# Side-chain replacements in an antibody Fv modelled against an ArsR family regulator

The target is an ArsR family transcriptional regulator from the Asgard group.

Target sequence: MNKNGTWKVTPLKSCILAILEKRGGVIIENDLENSLRDMYGDFSESELNKALMTLENQGLVHVGWISKTKRRIQAMTKDMHFLAVGED

Starting Fv, numbered sequentially along each chain: VH: QVQLEQSGAEVKKPGSSVKVSCKASGPGFSNSIISWVRQAPGQGLEWMGRILIFLDRTNYAQKFQGRVTFTADKSTATSYMELRSLKSEDTAVYYCARTDLKDYFMAMDVWGLGTTVTVSS VL: DIVMTQSPLSLPVIPGEPASISCRSSQSLQHGNYTIYLDWYLQKPGQSPQLLIYLLSIRASGVPDRFSGSGSGTDFTLTISRVEAEDVGVYYCLQNDAPGPSTFGGGTKLEIK

The two are predicted to dock like this:
């Protein structure tokens, strides 16, 4: 459910890809979460982890670590923009 | 573990081009970022741009847009910087630097020793 | 491109005393609760640059805890709590405020009096 209490139209996975494209292909987890709350709305840590795992299993992103305390998400496809729109 | 080996010094004429190589030893080249930074004699560091190897995506400083090209060859773990239409102001030491995204976000944690390019007037 | 202005240009220091180096950006690097992408590098005489601080305040591996980074908005500071002889060189800030190009500050030369 987004900030206005309506059904979420764009899937969380698609929002992640759109944010990655906008950020030049790599983002730290804290900034991804902030961008997702603005674009998608509220989500649980479990929903985020599931979405990232799905994208990584599809080969679309890579999820790594910075200084062993924060995750880093990087795009693995140039087609992030097309994948970010209308999928569900 | 990761080391960057740069090609040797070059002397060039104005109007020509130079291509500097940067070979990475050690793992992880395909998922890294290579940045290029130059330093004119007696001057500070000047960021030229970066290449995100995993996306084959480049980001150039405005000053160099249109004059510089970064490329990479994953099979040899080597990145290249080509600077065209050389001027005497391009006389500098050219560094390559690598971001290991595993440990650092965008920071340049490994640096080459530099390649001196001299453009004679 | 974002302009980074460092001060002072030269900083003579007595060993054992603190030092502070200032870096100012031409536009805010702080965007609400987002991470601030500001790094610090040291170039010792005759050497390639080396990373000291990244993401505003995180020390790179092997960097002593006498080095710390801080700041907000457009104003950033590298602090050395007790300067040692090995700290001589030129210090540079660098902004990585994605997705645009990065830019270095002009440098601050730290010298022993």
């Amino acid at each position: 459910m987004n900030k206005n209490g309506t059904w979420k139209v764009t899937p969380l996975k698609s929002c992640i890809l759109a944010i990655l494209e906008k950020r030049g292909g790599v983002i730290i987890e804290n900034d991804l979460e902030n961008s997702l709350r603005d674009m998608y709305g509220d989500f649980s840590e479990s929903e985020l982890n599931k979405a990232l795992m799905t994208l990584e299993n599809q080969g679309l992103v890579h999820v790594g670590w910075i200084s062993k305390t924060k995750r880093r998400i990087q795009a693995m496809t140039k087609d992030m923009h097309f994948l970010a729109v209308g999928e569900d | 573990q990761v080391q960057l080996e740069q090609s040797g010094a070059e002397v060039k004429k104005p109007g020509s081009s130079v291509k500097v190589s940067c070979k990475a030893s050690g793992p992880g080249f395909s998922n890294s970022i290579i940045s290029w930074v130059r330093q004119a004699p007696g001057q500070g560091l000047e960021w030229m741009g970066r290449i995100l190897i995993f996306l084959d995506r480049t980001n150039y400083a405005q000053k160099f847009q249109g004059r510089v090209t970064f490329t990479a060859d994953k099979s040899t773990a080597t990145s290249y910087m080509e600077l065209r239409s050389l001027k005497s102001e391009d006389t500098a030491v050219y560094y390559c630097a690598r971001t290991d995204l595993k440990d650092y976000f965008m920071a340049m944690d490994v640096w080459g020793l530099g390649t001196t390019v001299t453009v004679s007037s | 491109d974002i302009v980074m202005t460092q001060s002072p240009l030269s900083l003579p220091v007595i060993p054992g005393e603190p030092a502070s180096i200032s870096c100012r950006s031409s536009q805010s690097l702080q965007h609400g609760n987002y991470t601030i992408y500001l790094d610090w590098y040291l170039q010792k005489p005759g050497q390639s640059p080396q990373l000291l601080i990244y993401l505003l305040s995180i020390r790179a591996s092997g960097v002593p805890d006498r080095f710390s980074g801080s700041g907000s908005g457009t104003d950033f500071t590298l602090t050395i709590s007790r300067v040692e002889a090995e700290d001589v060189g030129v210090y540079y800030c660098l902004q990585n405020d994605a997705p645009g190009p990065s830019t270095f500050g002009g440098g601050t030369k730290l010298e022993i009096k």

All structures and changes in binding described here come from computation, not from measurement.

## The periphery of the interface

The first variant carries light N33H, replacing a CDR-L1 asparagine whose backbone hydrogen-bonds to target N30 and N34. The replacement is expected to leave binding about as it is, so the starting design remains the running best. Histidine only grazes those residues, while heavy F54 gains contact with target V26. The asparagine itself appears dispensable.

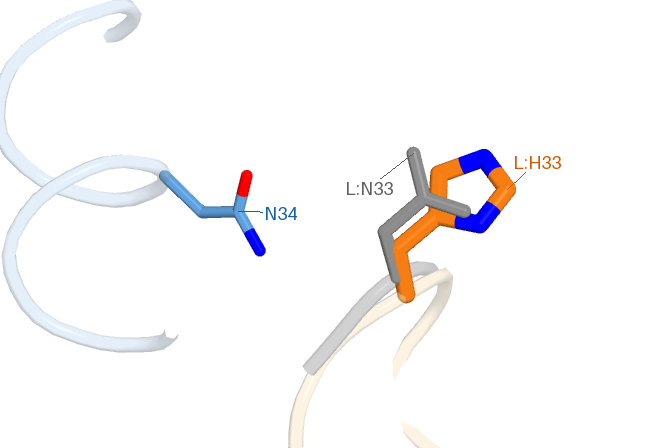
Light N33H beside target N34, with the old side chain in gray, the new one in orange and the target in blue. Throughout, dashed lines are the polar contacts of just the one model drawn; only those that persist from model to model count as bonds in the text.

Heavy R57K alters a CDR-H2 arginine that forms a salt bridge with target E21. With lysine in place, the target is predicted to be engaged about as well as by the running best. The bridge disappears and lysine merely brushes target G24 and G25, suggesting that this ion pair contributes little. Arginine is retained.

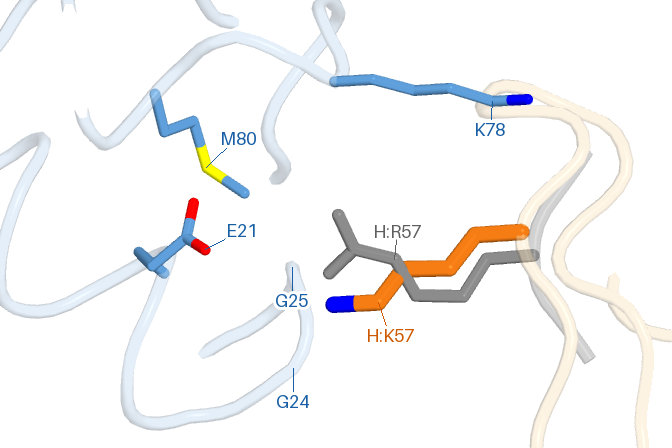
Heavy R57K with target E21, G24, G25, K78 and M80.

In CDR-H3, heavy D103Y replaces an aspartate in marginal contact with target W65 and I66. With tyrosine, the modelled grip on the target is about the same, and the running best stands. The ring scarcely reaches target I66, and light Y37 loses a hydrogen bond to target R23. The added bulk probably finds little surface to bury.

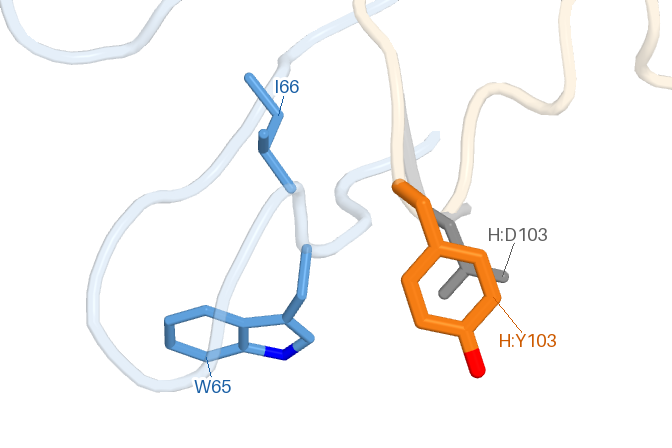
Heavy D103Y with target W65 and I66.

## Contacts around target R23 and Q74

Light P99A concerns a CDR-L3 proline that only skims target K22, R23 and G24. The replacement greatly helps predicted binding, and this variant becomes the running best.

Alanine rests against target R23 and forms a main-chain hydrogen bond with it. Proline lacks an amide hydrogen and restricts the backbone, so its removal plausibly lets the loop make this bond. Elsewhere, heavy F54 gains packing against target V26, and heavy L101 exchanges a backbone hydrogen bond to target R72 for contact with target V26 and Q74.

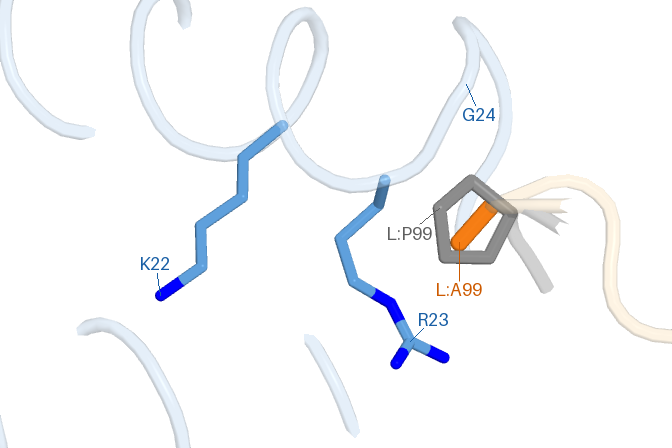
Light P99A with target K22, R23 and G24.

Heavy F54S removes a CDR-H2 ring that lies against target V26 and Q74. The computed result is a loss of binding, and phenylalanine stays. Serine hydrogen-bonds to target Q74 and contacts target M76, while heavy L52 and R57 gain contacts nearby. However, heavy L101 loses its packing against target V26 and Q74. A small polar group apparently cannot compensate for the surface covered by the ring.

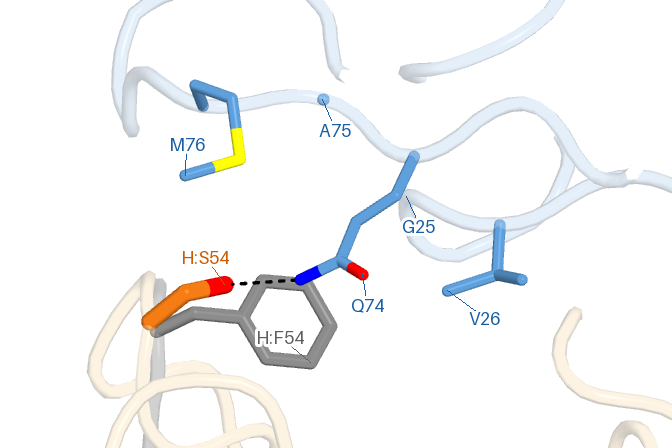
Heavy F54S with target G25, V26, Q74, A75 and M76.

Light D97H replaces the CDR-L3 aspartate that forms a salt bridge with target R23. It is expected to weaken binding and is not carried forward. Histidine still touches and hydrogen-bonds to the arginine, but a largely neutral ring is probably a poorer partner than a carboxylate. Heavy L101 and light Y37 also lose packing.

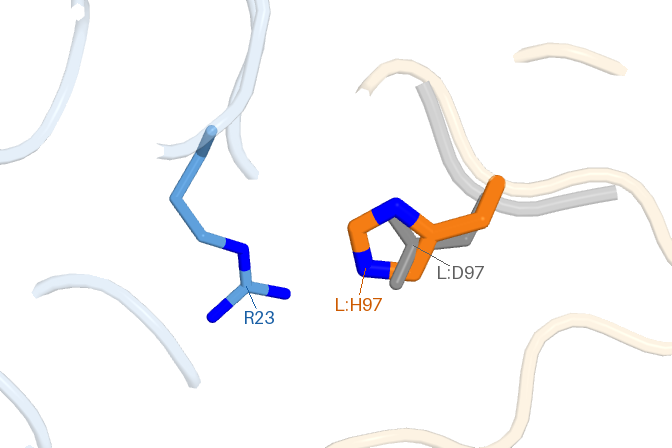
Light D97H with target R23.

Light D97L exchanges the same salt-bridging aspartate for a hydrocarbon of similar shape. With leucine in place, predicted engagement of the target is worse than for the running best, so aspartate is kept. Leucine makes no stable contact with the target. Together, the variants at this position suggest that the negative charge facing target R23 is what matters.

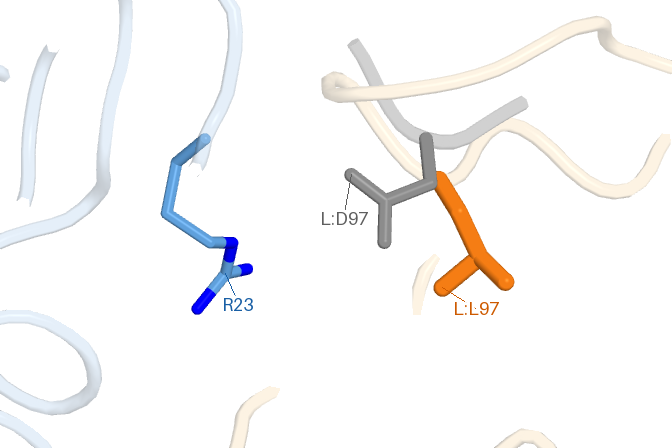
Light D97L with target R23.

## The surface around target I28 and the adjoining helix

Light Y37W enlarges a CDR-L1 tyrosine that leans on target I28 and hydrogen-bonds to target D31. With tryptophan, the binder is predicted to grip the target far worse, and the variant is set aside. Its position on the target cannot be assigned reliably, so its contacts are unknown. The larger ring may fit poorly, and it lacks the hydroxyl with which tyrosine reaches the aspartate.

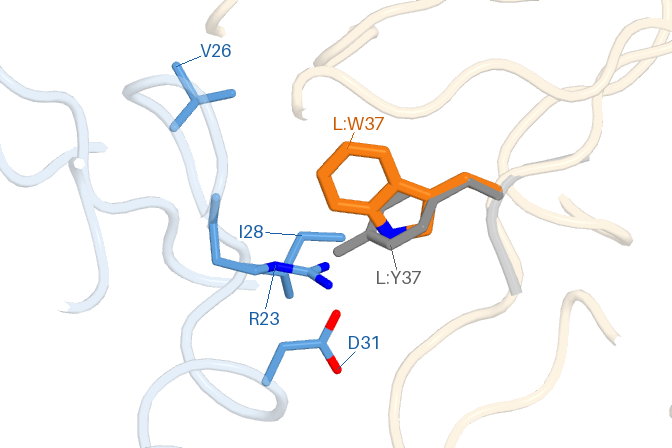
Light Y37W superimposed on the pose of the running best, with target R23, V26, I28 and D31.

Heavy F105P concerns the CDR-H3 ring nestled among target V26, I27, I28, I66 and R72. This replacement hurts modelled binding and is not retained. Proline reaches only target I28 and I66, and light Y37 loses its contact with target I28. The likely cost is incomplete coverage of a mostly hydrophobic patch, although backbone restriction may contribute.

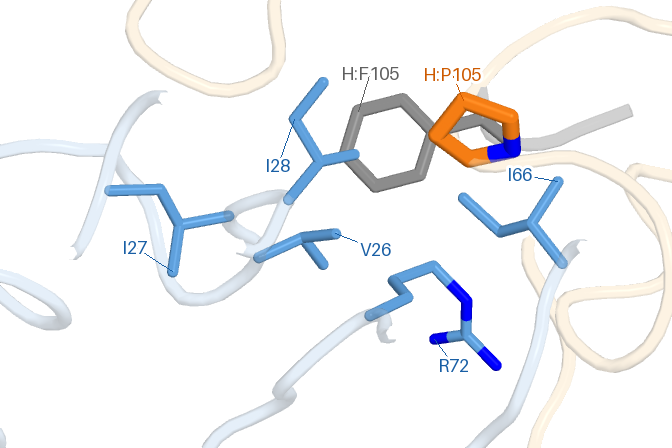
Heavy F105P with target V26, I27, I28, I66 and R72.

Light N33G removes the side chain from the residue whose backbone bonds to target N30 and N34. The prediction is a gain in binding, and the replacement joins light P99A in the running best.

Glycine makes the same backbone bonds, so the contacts do not explain the gain. One possibility is that the loop favors a conformation more accessible to glycine than to asparagine or histidine, which would also fit the neutral result of light N33H.

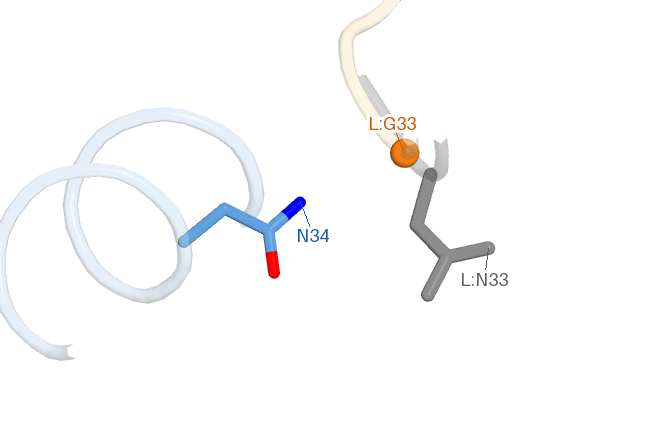
Light N33G with target N34.

Light Y34E replaces the neighboring tyrosine, which lies across target R23, D31, N34 and S35 and hydrogen-bonds to the last of these. It is expected to weaken binding, leaving the running best unchanged. Glutamate makes only glancing contact with target D31 and N34, and light G33 and T35 lose their backbone bonds to the helix. The ring probably seats the loop, whereas a carboxylate may be repelled by target D31.

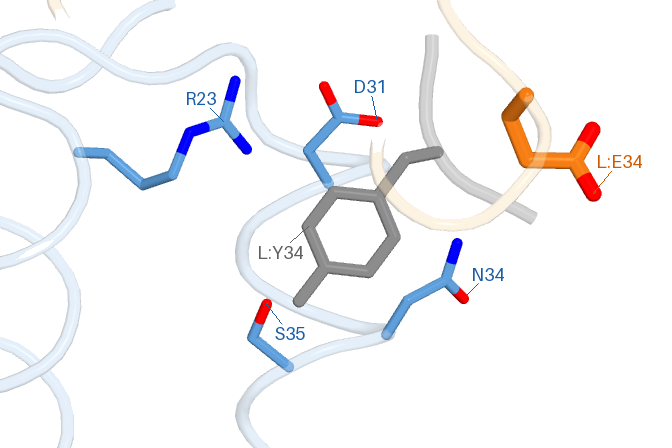
Light Y34E with target R23, D31, N34 and S35.

## The target strands and their flanking loops

Heavy F54P replaces a phenylalanine that now covers target V26, Q74 and M76 while its backbone hydrogen-bonds to target T77. With proline in place, modelled engagement is far worse than for the running best, which is retained.

Of these contacts, proline keeps only target M76, and heavy N31 also loses a hydrogen bond to target Q74. As with serine, losing the aromatic ring is probably costly. Proline may additionally distort the backbone that pairs with target T77.

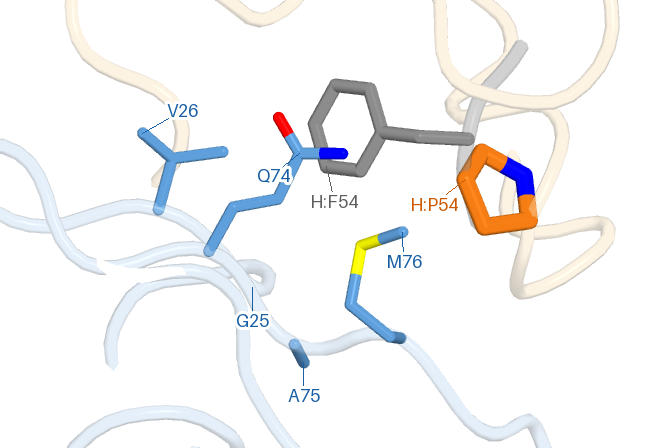
Heavy F54P with target G25, V26, Q74, A75 and M76.

Heavy D103K reverses the charge of a residue whose backbone now hydrogen-bonds to target S67. With lysine, the binder is predicted to grip the target better, and this variant becomes the running best.

The backbone bond persists, heavy S30 and K74 gain contact with target M80, and light Y34 loses contact with target R23. Lysine forms no salt bridge, so its own contacts leave the gain unexplained. Since tyrosine was neutral here in the starting design, removing the acid may not be sufficient, and lysine may subtly alter how the Fv sits.

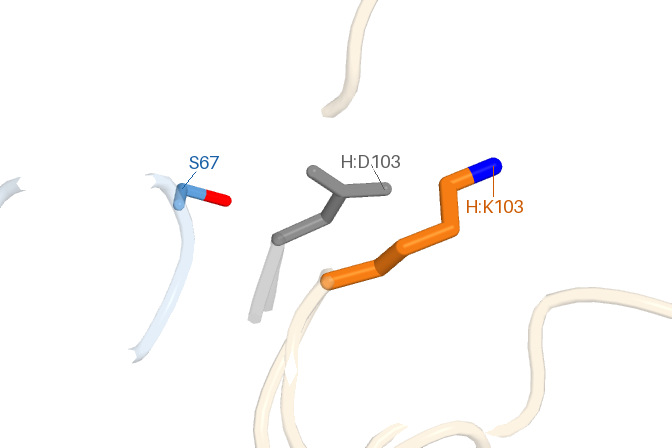
Heavy D103K with target S67.

Heavy F105M puts a flexible chain in place of the ring that contacts target V26, I27, I28 and I66. The replacement hurts computed binding and is dropped. Methionine reaches target V26, I28, I66 and R72 but not I27, and heavy K102 and K103 lose their backbone bonds to target S67. Hydrophobicity alone seems insufficient, perhaps because the flat ring also helps position CDR-H3.

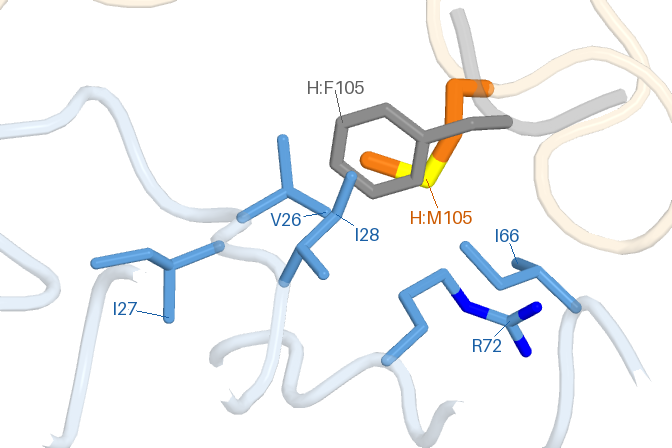
Heavy F105M with target V26, I27, I28, I66 and R72.

Heavy F105I presents a β-branched side chain to the same hydrophobic patch. The predicted result is a large loss of binding, so phenylalanine again stays. Isoleucine contacts target I28, I66 and R72 but misses V26 and I27. Heavy K102 loses its bond with target S67, and heavy S30 and F54 lose contact with target M80 and M76, respectively. Shorter reach and bulk near the backbone may together unsettle the heavy-chain interface.

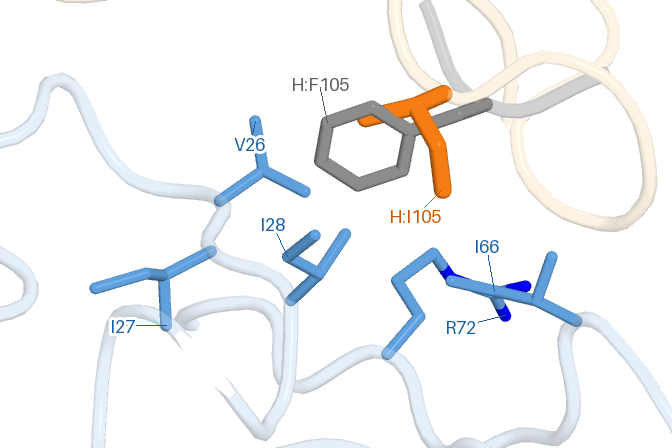
Heavy F105I with target V26, I27, I28, I66 and R72.

Heavy K102D reverses the charge of a residue that pairs with target S67 through the main chain. It is expected to leave binding essentially unchanged and is not adopted. Aspartate keeps that bond and adds a salt bridge to target R72, while heavy D56 forms one with target K78. These gains may be offset, since heavy F54 loses contacts with target M76 and T77, and heavy S30 with target M80.

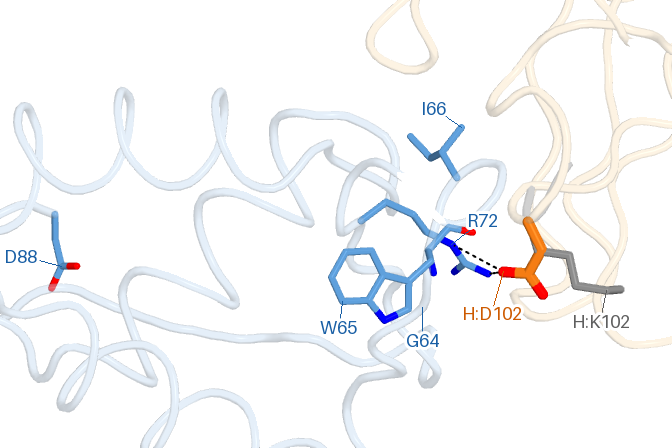
Heavy K102D with target G64, W65, I66, R72 and D88.

Light I58D replaces a CDR-L2 isoleucine in slight contact with target K70. With aspartate in place, the target is predicted to be engaged about as well as by the running best, and isoleucine is kept. A salt bridge to target K70 forms, but its benefit may be cancelled by the cost of drawing the charged groups away from water.

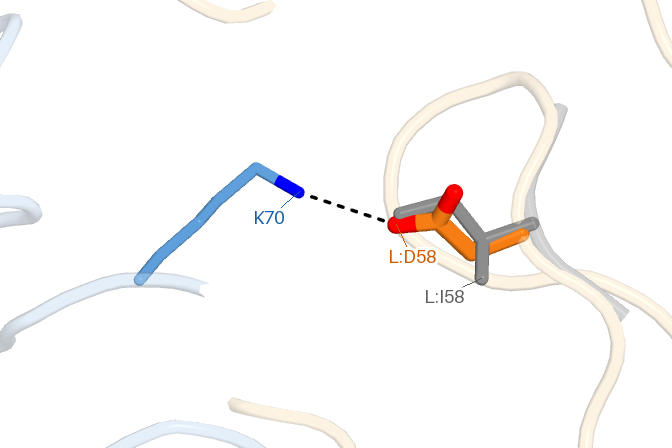
Light I58D with target K70.

## The interface as a whole

The best design overall is light P99A + light N33G + heavy D103K. It is predicted to bind far better than the starting design, and its interface is modelled with confidence.

Final Fv: VH: QVQLEQSGAEVKKPGSSVKVSCKASGPGFSNSIISWVRQAPGQGLEWMGRILIFLDRTNYAQKFQGRVTFTADKSTATSYMELRSLKSEDTAVYYCARTDLKKYFMAMDVWGLGTTVTVSS VL: DIVMTQSPLSLPVIPGEPASISCRSSQSLQHGGYTIYLDWYLQKPGQSPQLLIYLLSIRASGVPDRFSGSGSGTDFTLTISRVEAEDVGVYYCLQNDAAGPSTFGGGTKLEIK

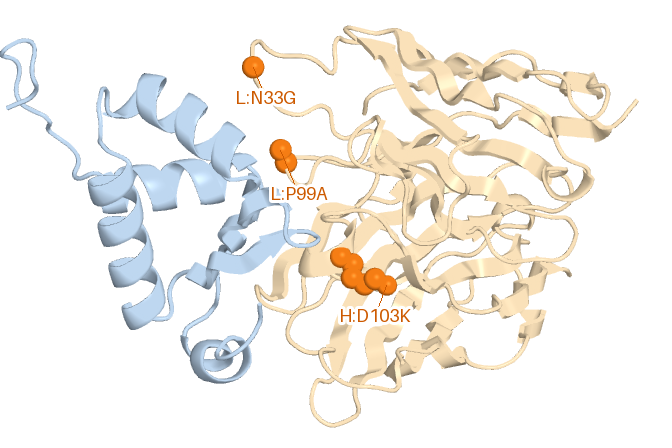
The final complex, with the target in pale blue, the binder in pale orange and the side chains that differ from the start as orange spheres.

The predictions favor aromatic side chains over the target's strands. Heavy F105 covers target V26, I27, I28 and I66, while heavy F54 covers target V26, Q74 and M76, and no replacement tried matches phenylalanine at either position. Along the helix they favor tyrosines that combine packing with hydrogen bonding, light Y34 bonding to target S35 and light Y37 to target D31. Target R23 is best served by the carboxylate of light D97, together with a small residue at light 99 whose backbone is free to hydrogen-bond. Glycine at light 33 and lysine at heavy 103 are also favored, though for less certain reasons.

The same predictions argue against proline at light 99, heavy 54 or heavy 105, against nonaromatic substitutes for the two phenylalanines, and against glutamate at light 34, tryptophan at light 37 or loss of the charge at light 97. Salt bridges to target E21, K70 and R72 come or go with little net change in predicted binding, so aromatic packing and the contacts around target R23 appear more important to preserve.